Interviewer: The target is a DUF86 domain-containing protein from Cyanobacteriota. Its site mixes greasy side chains with polar groups, so how does a binder cover the former without stripping water from the latter and leaving them unpaired?

The target sequence is: MSSSRSEQARIQDILNSITSIQKHVANLDFDDFCGNETIQKAVLYDLIVIGEPAKNISSETQAKANIPWHLMGDMRNIMAHEYFQVNLKITWSTIQNNLPTVIEPLEKLLRNLR

The starting minibinder, of 94 residues, is: PSKEEAEQALKSYIKQSEEYIALSKELKELAKDNKKLVKKIEEFIDQLEAVRDKSKELLAAGDYEDEEPIKVAENMLEWAKFTYGVFVKEYEAQ

Computed backbone of the complex, before any changes:
């Protein structure tokens, strides 16, 4: 309870990074994404910066939302540049299928923290 | 982890990926009237196939000095299992 405001800020930072990714790819298909290195780098940056706020959410607060907290915290390792370059399809699927699943639970968690 | 532990983990990831591919194909057929969900499931099956194929590649190479690719495969499979659960809920809510 004592760090509730800072955890709210961390949750908001995660949501902002996901929103940023969605804006970068909003009107692209996979072929567009593969052909646009600037967008790829912007998305990689947003994926990497999710990790620190996600790691700093307490176990008590994490228990209030059923999402894969450790995977968000490990985003940098998941998106290592060599793996990212080889697996643009996996990166695209993460953006399109996996990452959106945590938005609503995080928004609900943020509302319920006060 | 030992060589044996890494091999067993990769074999498990292959098996789990194949199980979720089969489950997702079943869900796709159940959801066939929901074209938006079907498209999501099709893209998700591609993801599962990529995890399976990467796990097979790592197992065949037999070089486990770098644990990072194995950890990435594990993490991607765990993400996939979470996402499958979300698709089931989406199907059930329609």
């Amino acid at each position: 309870m004592s760090s509730s405001r800072s955890e709210q800020a961390r949750i908001q930072d995660i949501l902002n990074s996901i929103t940023s990714i969605q804006k970068h790819v909003a009107n692209l298909d996979f072929d567009d994404f593969c052909g646009n290195e600037t967008i790829q780098k912007a998305v990689l940056y947003d994926l990497i910066v999710i990790g620190e706020p996600a790691k700093n959410i307490s176990s008590e607060t994490q228990a209030k939302a059923n999402i894969p907290w450790h995977l968000m915290g490990d985003m940098r390792n998941i998106m290592a540049h060599e793996y990212f370059q080889v697996n643009l399809k996996i990166t695209w699927s993460t953006i399109q299928n996996n990452l959106p699943t945590v938005i609503e639970p995080l928004e609900k968690l943020l509302r319920n923290l006060r | 982890p030992s060589k044996e532990e890494a091999e067993q983990a990769l074999k498990s990831y292959i098996k789990q990926s194949e199980e979720y591919i089969a489950l997702s194909k079943e869900l796709k057929e159940l959801a066939k009237d929901n074209k938006k969900l079907v498209k999501k499931i099709e893209e998700f099956i591609d993801q599962l196939e990529a995890v399976r194929d990467k796990s097979k590649e790592l197992l065949a190479a037999g070089d486990y000095e770098d644990e990072e690719p194995i950890k990435v495969a594990e993490n991607m499979l765990e993400w996939a299992k979470f996402t499958y659960g979300v698709f089931v809920k989406e199907y059930e809510a329609q």

Designer: We can compare each variant with the reference, meaning the best design up to that point. All structures and outcomes here are computed predictions, not measurements.

Interviewer: The binder's Val86, on helix 3, rests against target Thr101. Does valine 86 to tryptophan help or hurt?

Designer: It hurts predicted binding, and the starting design remains the reference. The variant has no reliable placement on the target, so I can only infer that the large indole fits this spot poorly.

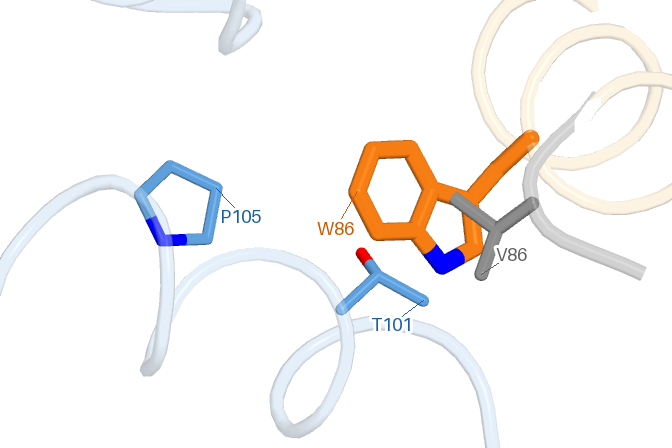
Valine 86 to tryptophan, with the old side chain gray, the new one orange, and target Thr101 and Pro105 blue. Each close-up shows one of several predicted models, with close polar atoms joined by dashes; a bond that most other predictions lack is treated as absent in the text.

Interviewer: Binder Thr83 touches target Asn97 and hydrogen-bonds to target Asn98. Does threonine 83 to tyrosine make a weaker binder?

Designer: Yes, a weaker one in the prediction, with uncertain docking. Tyrosine keeps a hydroxyl but holds it much farther out, probably too far to preserve that bond.

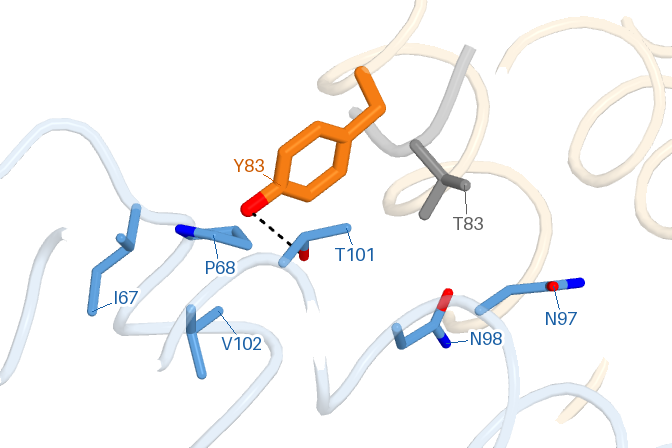
Threonine 83 to tyrosine, near target Asn97, Asn98 and Thr101.

Interviewer: Back at the contact with target Thr101, how would you tag valine 86 to serine: better, worse or tie?

Designer: Worse, as modelled, and no dependable arrangement emerges. Since both a large ring and a small polar group fare badly, this position seems to suit a compact hydrophobic side chain.

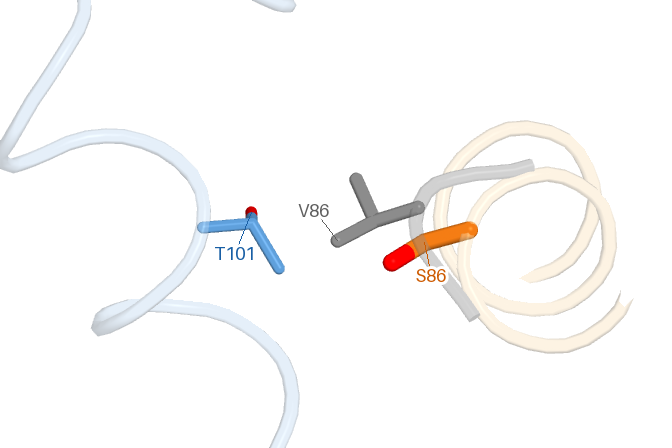
Valine 86 to serine, beside target Thr101.

Interviewer: Binder Asn75 lies against target Leu71 and Ile78, while binder Phe82 covers target Asn66, Ile67, Pro68 and Thr101. Suppose asparagine 75 to arginine and phenylalanine 82 to valine are introduced together. What happens?

Designer: Binding is expected to weaken, and the new contacts cannot be trusted. A charge beside greasy residues could be costly, as could losing the ring, but this variant cannot separate the two.

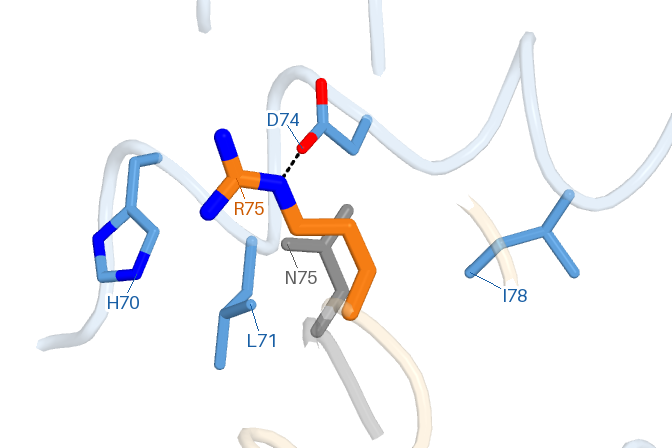
Asparagine 75 to arginine, near target His70, Leu71, Asp74 and Ile78.

Interviewer: Binder Glu43, on helix 2, grazes target Ser93, Gln96 and Asn97, and binder Glu68, on helix 3, grazes target Asn77. With glutamate 43 to glycine and glutamate 68 to glycine, is affinity lost?

Designer: No, predicted affinity rises, and this becomes the reference. The binder's Gly43 backbone and Gln47 now hydrogen-bond to target Asn97, while its Gly68 brushes target Glu82. Removing long, charged side chains may allow a closer approach, though neither replacement can be credited alone.

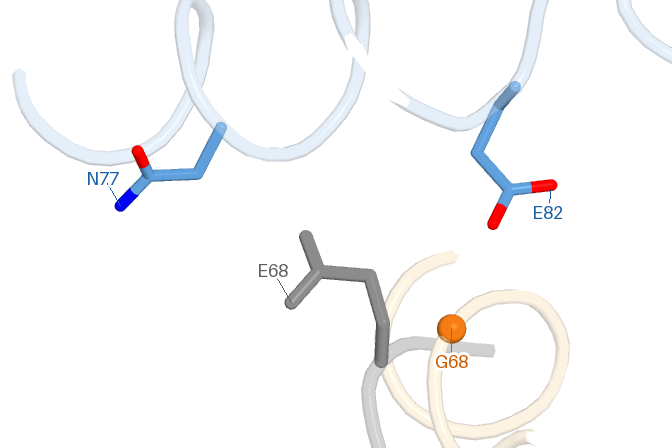
Glutamate 68 to glycine, near target Asn77 and Glu82.

Interviewer: Binder Lys54, on helix 2, meets target Val86, and binder Val72, on helix 3, meets target Ile78, Glu82 and Ile90. What do you anticipate from lysine 54 to tyrosine with valine 72 to glutamine?

Designer: A predicted improvement, and both carry forward. Binder Tyr54 lies against target Asn87 and Ile90. Binder Gln72 touches target Ile78, Asn87 and Ile90 and hydrogen-bonds to that asparagine's backbone. Elsewhere, binder Asn75 trades its packing on target Leu71 for a bond to its backbone, and binder Glu78 loses its bond to target His70. The pair plausibly secures the target's loop and the start of the following helix.

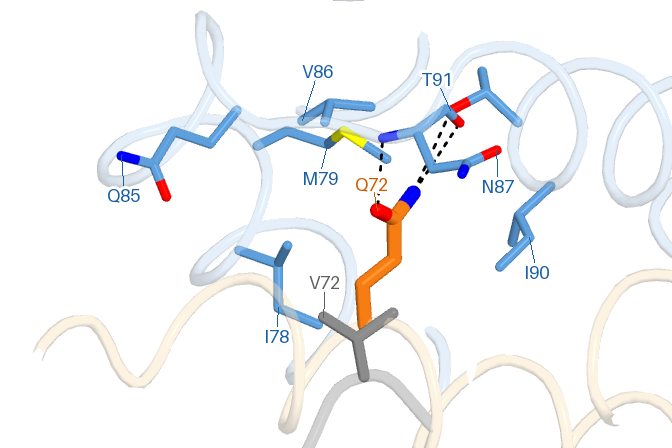
Valine 72 to glutamine, among target Ile78, Val86, Asn87 and Ile90.

Interviewer: Binder Phe44, on helix 2, scarcely reaches target Asn97. Is phenylalanine 44 to leucine a help or a hindrance?

Designer: A help, by the prediction, so leucine stays. It hardly touches that asparagine either, while binder Pro69 gains contact with target Gln85 and binder Phe82 loses target Ile67. These contacts do not explain the gain.

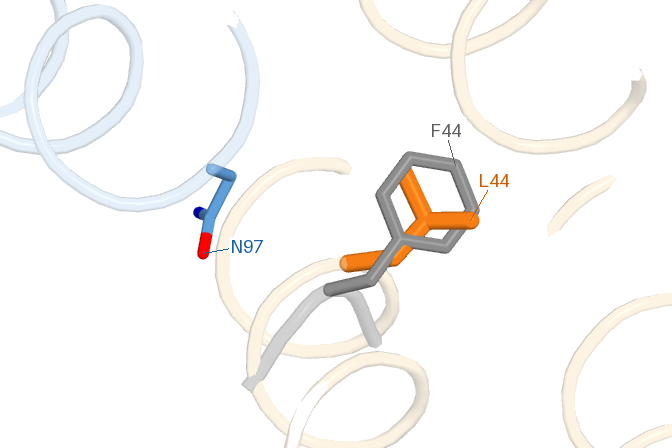
Phenylalanine 44 to leucine, near target Asn97.

Interviewer: Binder Trp79 sits among target Pro68, Leu71, Met72, Asn98 and Val102, with binder Phe82 against target Asn66 and Pro68. I wonder whether tryptophan 79 to alanine plus phenylalanine 82 to isoleucine weakens binding.

Designer: Yes, predicted binding is far weaker, with no convincing placement, so the reference keeps both rings. Removing them together probably strips away much of the hydrophobic surface that helix 3 buries.

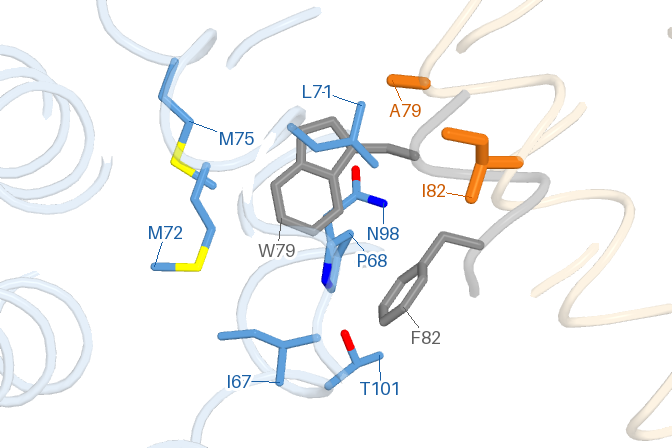
Tryptophan 79 to alanine and phenylalanine 82 to isoleucine, near target Ile67, Pro68, Leu71, Met72 and Asn98.

Interviewer: Binder Asn75 bonds to the backbone of target Leu71 and touches target Met75 and Ile78. Is asparagine 75 to methionine better, worse or a tie?

Designer: Better, as computed, and it joins the reference. Methionine gives up that bond but still meets target Met75 and Ile78, greasy neighbors that likely prefer it to an amide. Hydrogen bonds also appear from binder Gln47 to target Asn97 and from binder Gln72 to the backbone of target Gln85.

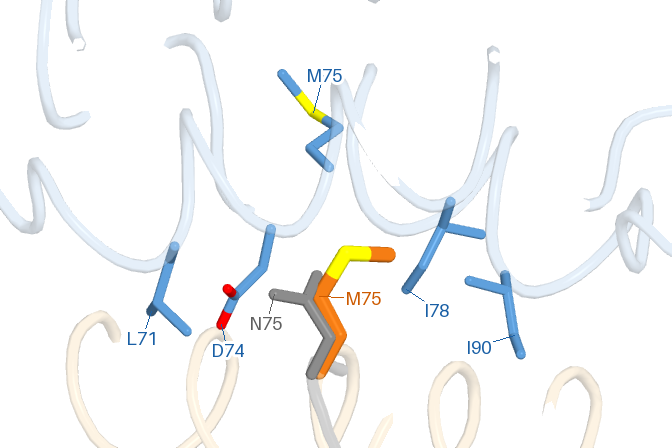
Asparagine 75 to methionine, beside target Leu71, Met75 and Ile78.

Interviewer: Binder Gln72 now touches target Ile78, Val86 and Ile90 and bonds to the backbone of target Gln85 and Asn87. Suppose we introduce glutamine 72 to arginine. What follows?

Designer: Modelled binding weakens sharply, so glutamine stays. Arginine keeps the packing and forms a salt bridge with target Glu82, but the backbone bonds vanish, as do bonds from binder Gln47 to target Asn97 and binder Asp66 to target Gln85. A charge pair apparently cannot replace an amide matched to the loop's backbone.

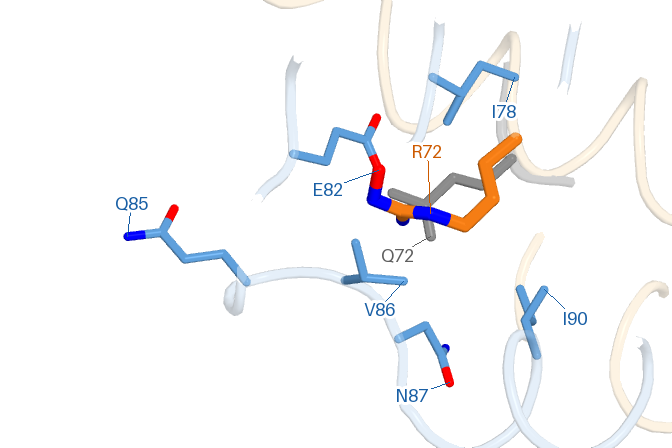
Glutamine 72 to arginine, near target Glu82, Gln85 and Asn87.

Interviewer: Binder Phe82 spans target Asn66, Ile67 and Pro68. Does phenylalanine 82 to isoleucine, on its own, lose affinity?

Designer: Yes, a great deal of predicted affinity. Isoleucine reaches only target Pro68. Other contacts shift both ways, with binder Gln47 and Gln72 losing their bonds to target Asn97 and Gln85, respectively. A broad, flat ring seems to cover this loop as a shorter, branched side chain cannot.

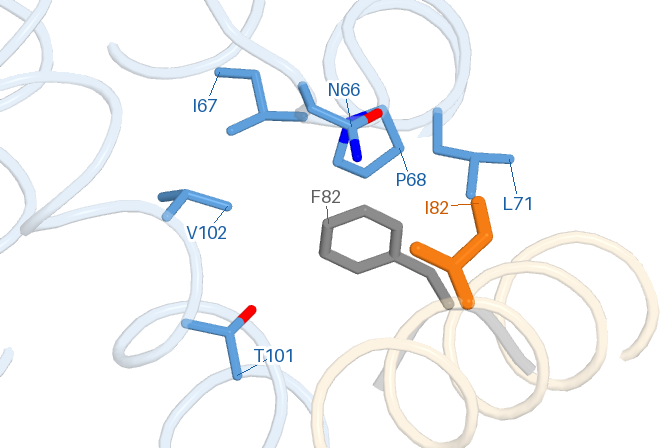
Phenylalanine 82 to isoleucine, beside target Asn66, Ile67 and Pro68.

Interviewer: Binder Trp79 is surrounded by target Pro68, Leu71, Met72, Asn98, Leu99 and Val102. What would you expect from tryptophan 79 to valine?

Designer: A steep decline in computed binding. Valine retains only target Leu71 and Asn98, and binder Gln72 slips off target Ile90. Though hydrophobic, valine is probably too small to fill the space between these target helices.

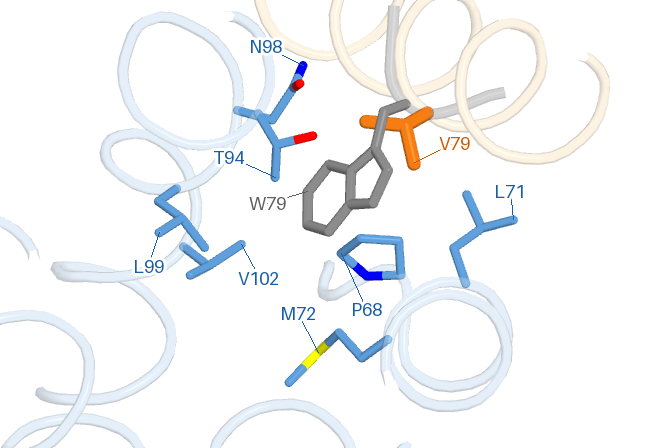
Tryptophan 79 to valine, among target Pro68, Leu71, Met72, Asn98, Leu99 and Val102.

Interviewer: Asp66, in a binder loop, bonds to target Gln85 but sits near the like charge of target Glu82. Does aspartate 66 to phenylalanine help or hurt?

Designer: Neither, in the prediction, and the reference stands. Phenylalanine finds no consistent partner. Relief from repulsion may offset the lost bond, or the position may simply matter little.

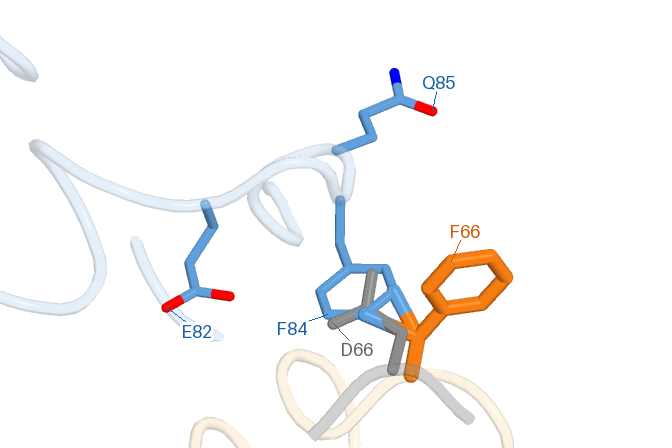
Aspartate 66 to phenylalanine, near target Glu82, Phe84 and Gln85.

Interviewer: The binder's Met75 touches the target's Met75 and Ile78. Can you tell me if methionine 75 to threonine gives a weaker binder?

Designer: It does, as modelled. Threonine keeps only target Ile78, and binder Gln72 loses contact with target Ile90. The shorter, more polar side chain likely leaves this greasy patch less well covered.

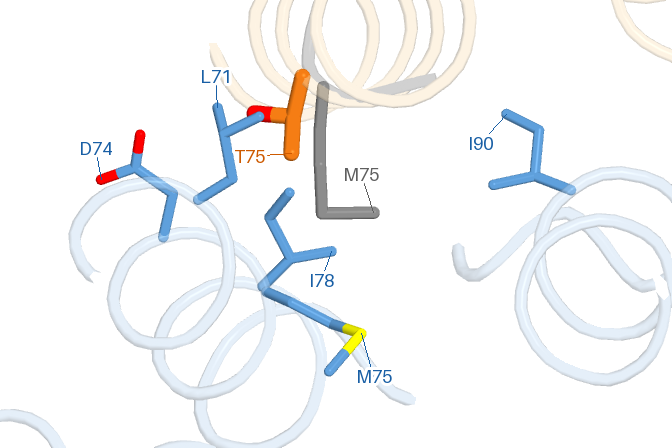
Methionine 75 to threonine, near target Leu71, Met75 and Ile78.

Interviewer: Binder Asp66 bonds to target Gln85, binder Gln72 to the target loop's backbone, and binder Glu78 leans on target Leu71. Tag aspartate 66 to proline, glutamine 72 to methionine and glutamate 78 to arginine together: better, worse or tie?

Designer: Far worse by prediction, so none is kept. Methionine and arginine preserve the packing, but proline has no lasting contact, and the bonds to the target loop disappear, along with binder Gln47's bond to target Asn97. That fits a need for glutamine at binder position 72, without isolating it.

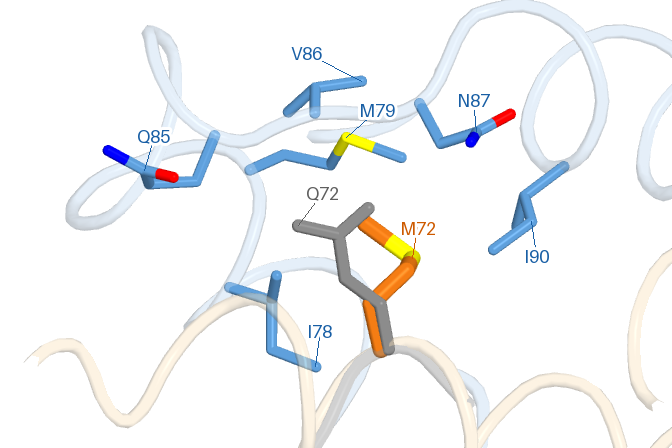
Glutamine 72 to methionine, among target Ile78, Gln85, Val86, Asn87 and Ile90.

Interviewer: Binder Pro69 touches target Gln85, binder Met75 meets target Met75 and Ile78, and binder Met76 meets target Ile90. Suppose we combine proline 69 to lysine, methionine 75 to phenylalanine and methionine 76 to serine. What happens to binding?

Designer: It is predicted to improve, and all three enter the reference. Binder Phe75 reaches target Leu71, Met75, Ile78 and Met79, the serine still touches target Ile90, and the lysine skims target Phe84. Binder Asp66 loses its bond to target Gln85, and binder Gln72 leaves target Ile78 and Val86. The ring's wider coverage may outweigh those losses, although its companions could contribute.

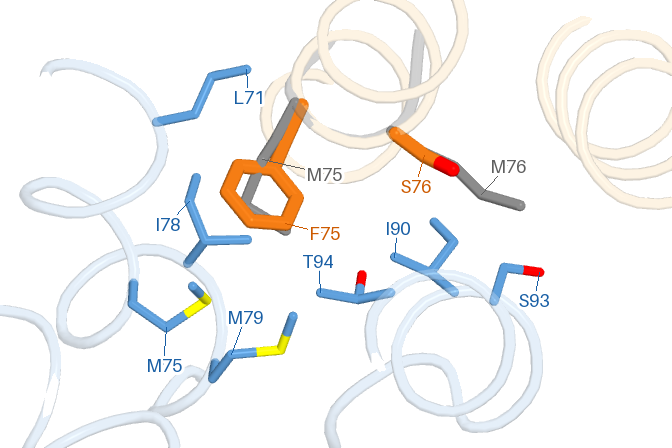
Methionine 75 to phenylalanine and methionine 76 to serine, near target Leu71, Met75, Ile78, Met79 and Ile90.

Interviewer: Binder Asp66 now rests on target Phe84. Does aspartate 66 to tryptophan cost affinity?

Designer: No, predicted affinity is about the same, and aspartate stays. Tryptophan touches the same residue, suggesting again that an aromatic side chain adds little in this binder loop.

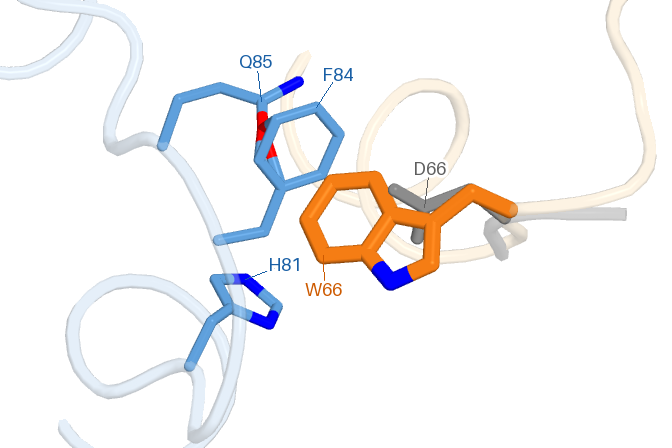
Aspartate 66 to tryptophan, near target His81, Phe84 and Gln85.

Interviewer: Binder Gly43 bonds through its backbone to target Asn97. What outcome do you anticipate for glycine 43 to glutamine?

Designer: Essentially no predicted change, so glycine remains. The backbone bond survives, binder Phe75 gains target Thr94, and binder Asp46 loses a salt bridge with target Lys89. A main-chain bond needs no particular side chain, which may explain the tolerance and suggests that smallness is not essential here.

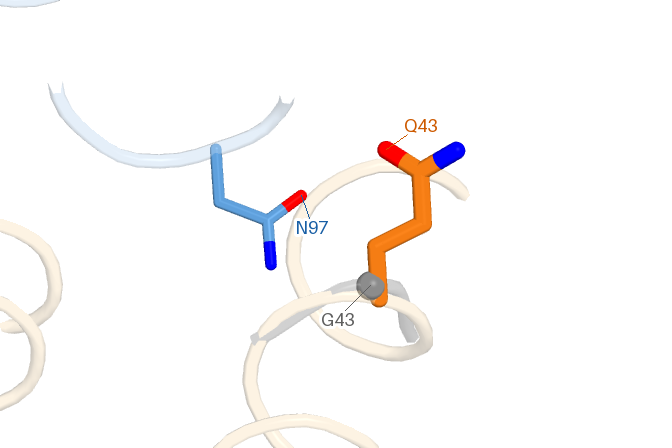
Glycine 43 to glutamine, beside target Asn97.

Interviewer: Binder Leu44 lightly brushes target Asn97, and binder Ser76 sits against target Ile90. Does leucine 44 to histidine with serine 76 to glutamine help or hurt?

Designer: It hurts predicted binding badly, and neither is kept. Histidine still only brushes the target. Glutamine keeps target Ile90, which binder Gln72 also regains, and bonds to target Thr94. However, binder Asp46 and Ala50 lose target Lys89, and binder Gln47 loses its bond to target Asn97. Either replacement might unsettle the way helix 2 meets the target.

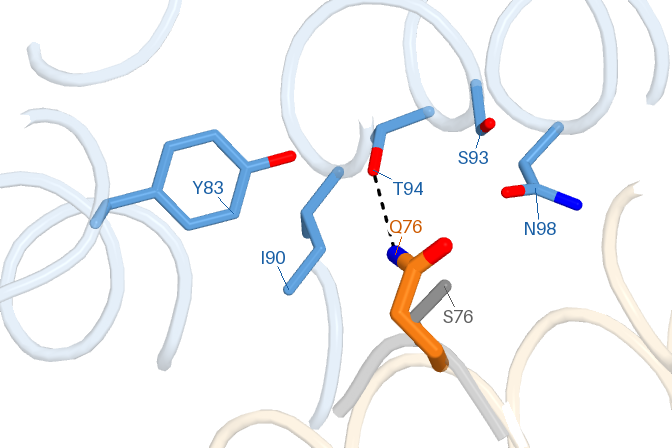
Serine 76 to glutamine, near target Ile90, Ser93 and Thr94.

Interviewer: Which design ranks best overall?

Designer: The reference that adds Lys69, Phe75 and Ser76 to the binder's earlier Gly43, Leu44, Tyr54, Gly68 and Gln72. Its predicted binding is far better than the start's, and its interface is modelled with confidence.

Its sequence is: PSKEEAEQALKSYIKQSEEYIALSKELKELAKDNKKLVKKIEGLIDQLEAVRDYSKELLAAGDYEDEGKIKQAEFSLEWAKFTYGVFVKEYEAQ

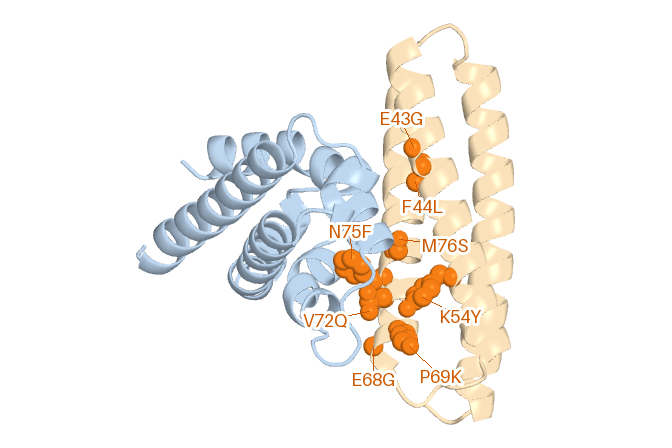
The whole final complex, with the target pale blue, the binder pale orange, and side chains that differ from the start as orange spheres.

Interviewer: So what does this target want from a binder?

Designer: The predictions favor an aromatic face on binder helix 3. Its Trp79 fills the space around target Leu71, Met72, Leu99 and Val102, its Phe82 covers the target loop from Asn66 to Pro68, and its Phe75 spreads over target Leu71, Met75, Ile78 and Met79. At binder position 75, methionine outranks asparagine and threonine, while phenylalanine is supported only in combination.

Around that face, they favor neutral polar groups of suitable reach: binder Gln72 at the backbone of target Asn87, binder Thr83 at target Asn98, and binder Gln47 and the position 43 backbone at target Asn97. A compact binder Val86 suits target Thr101. Binder Tyr54 and Ser76 against target Ile90, and binder Asp46 paired with target Lys89, round out the interface, though their separate worth is unknown. Leucine is preferred to phenylalanine at binder position 44 for reasons the contacts leave unclear, and binder positions 43 and 66 tolerate some variety.

The predictions disfavor shrinking the binder's rings at 79 and 82, putting bulky aromatics at 83 or 86, using serine at 86, or trading the backbone hydrogen bonding of its Gln72 for a salt bridge.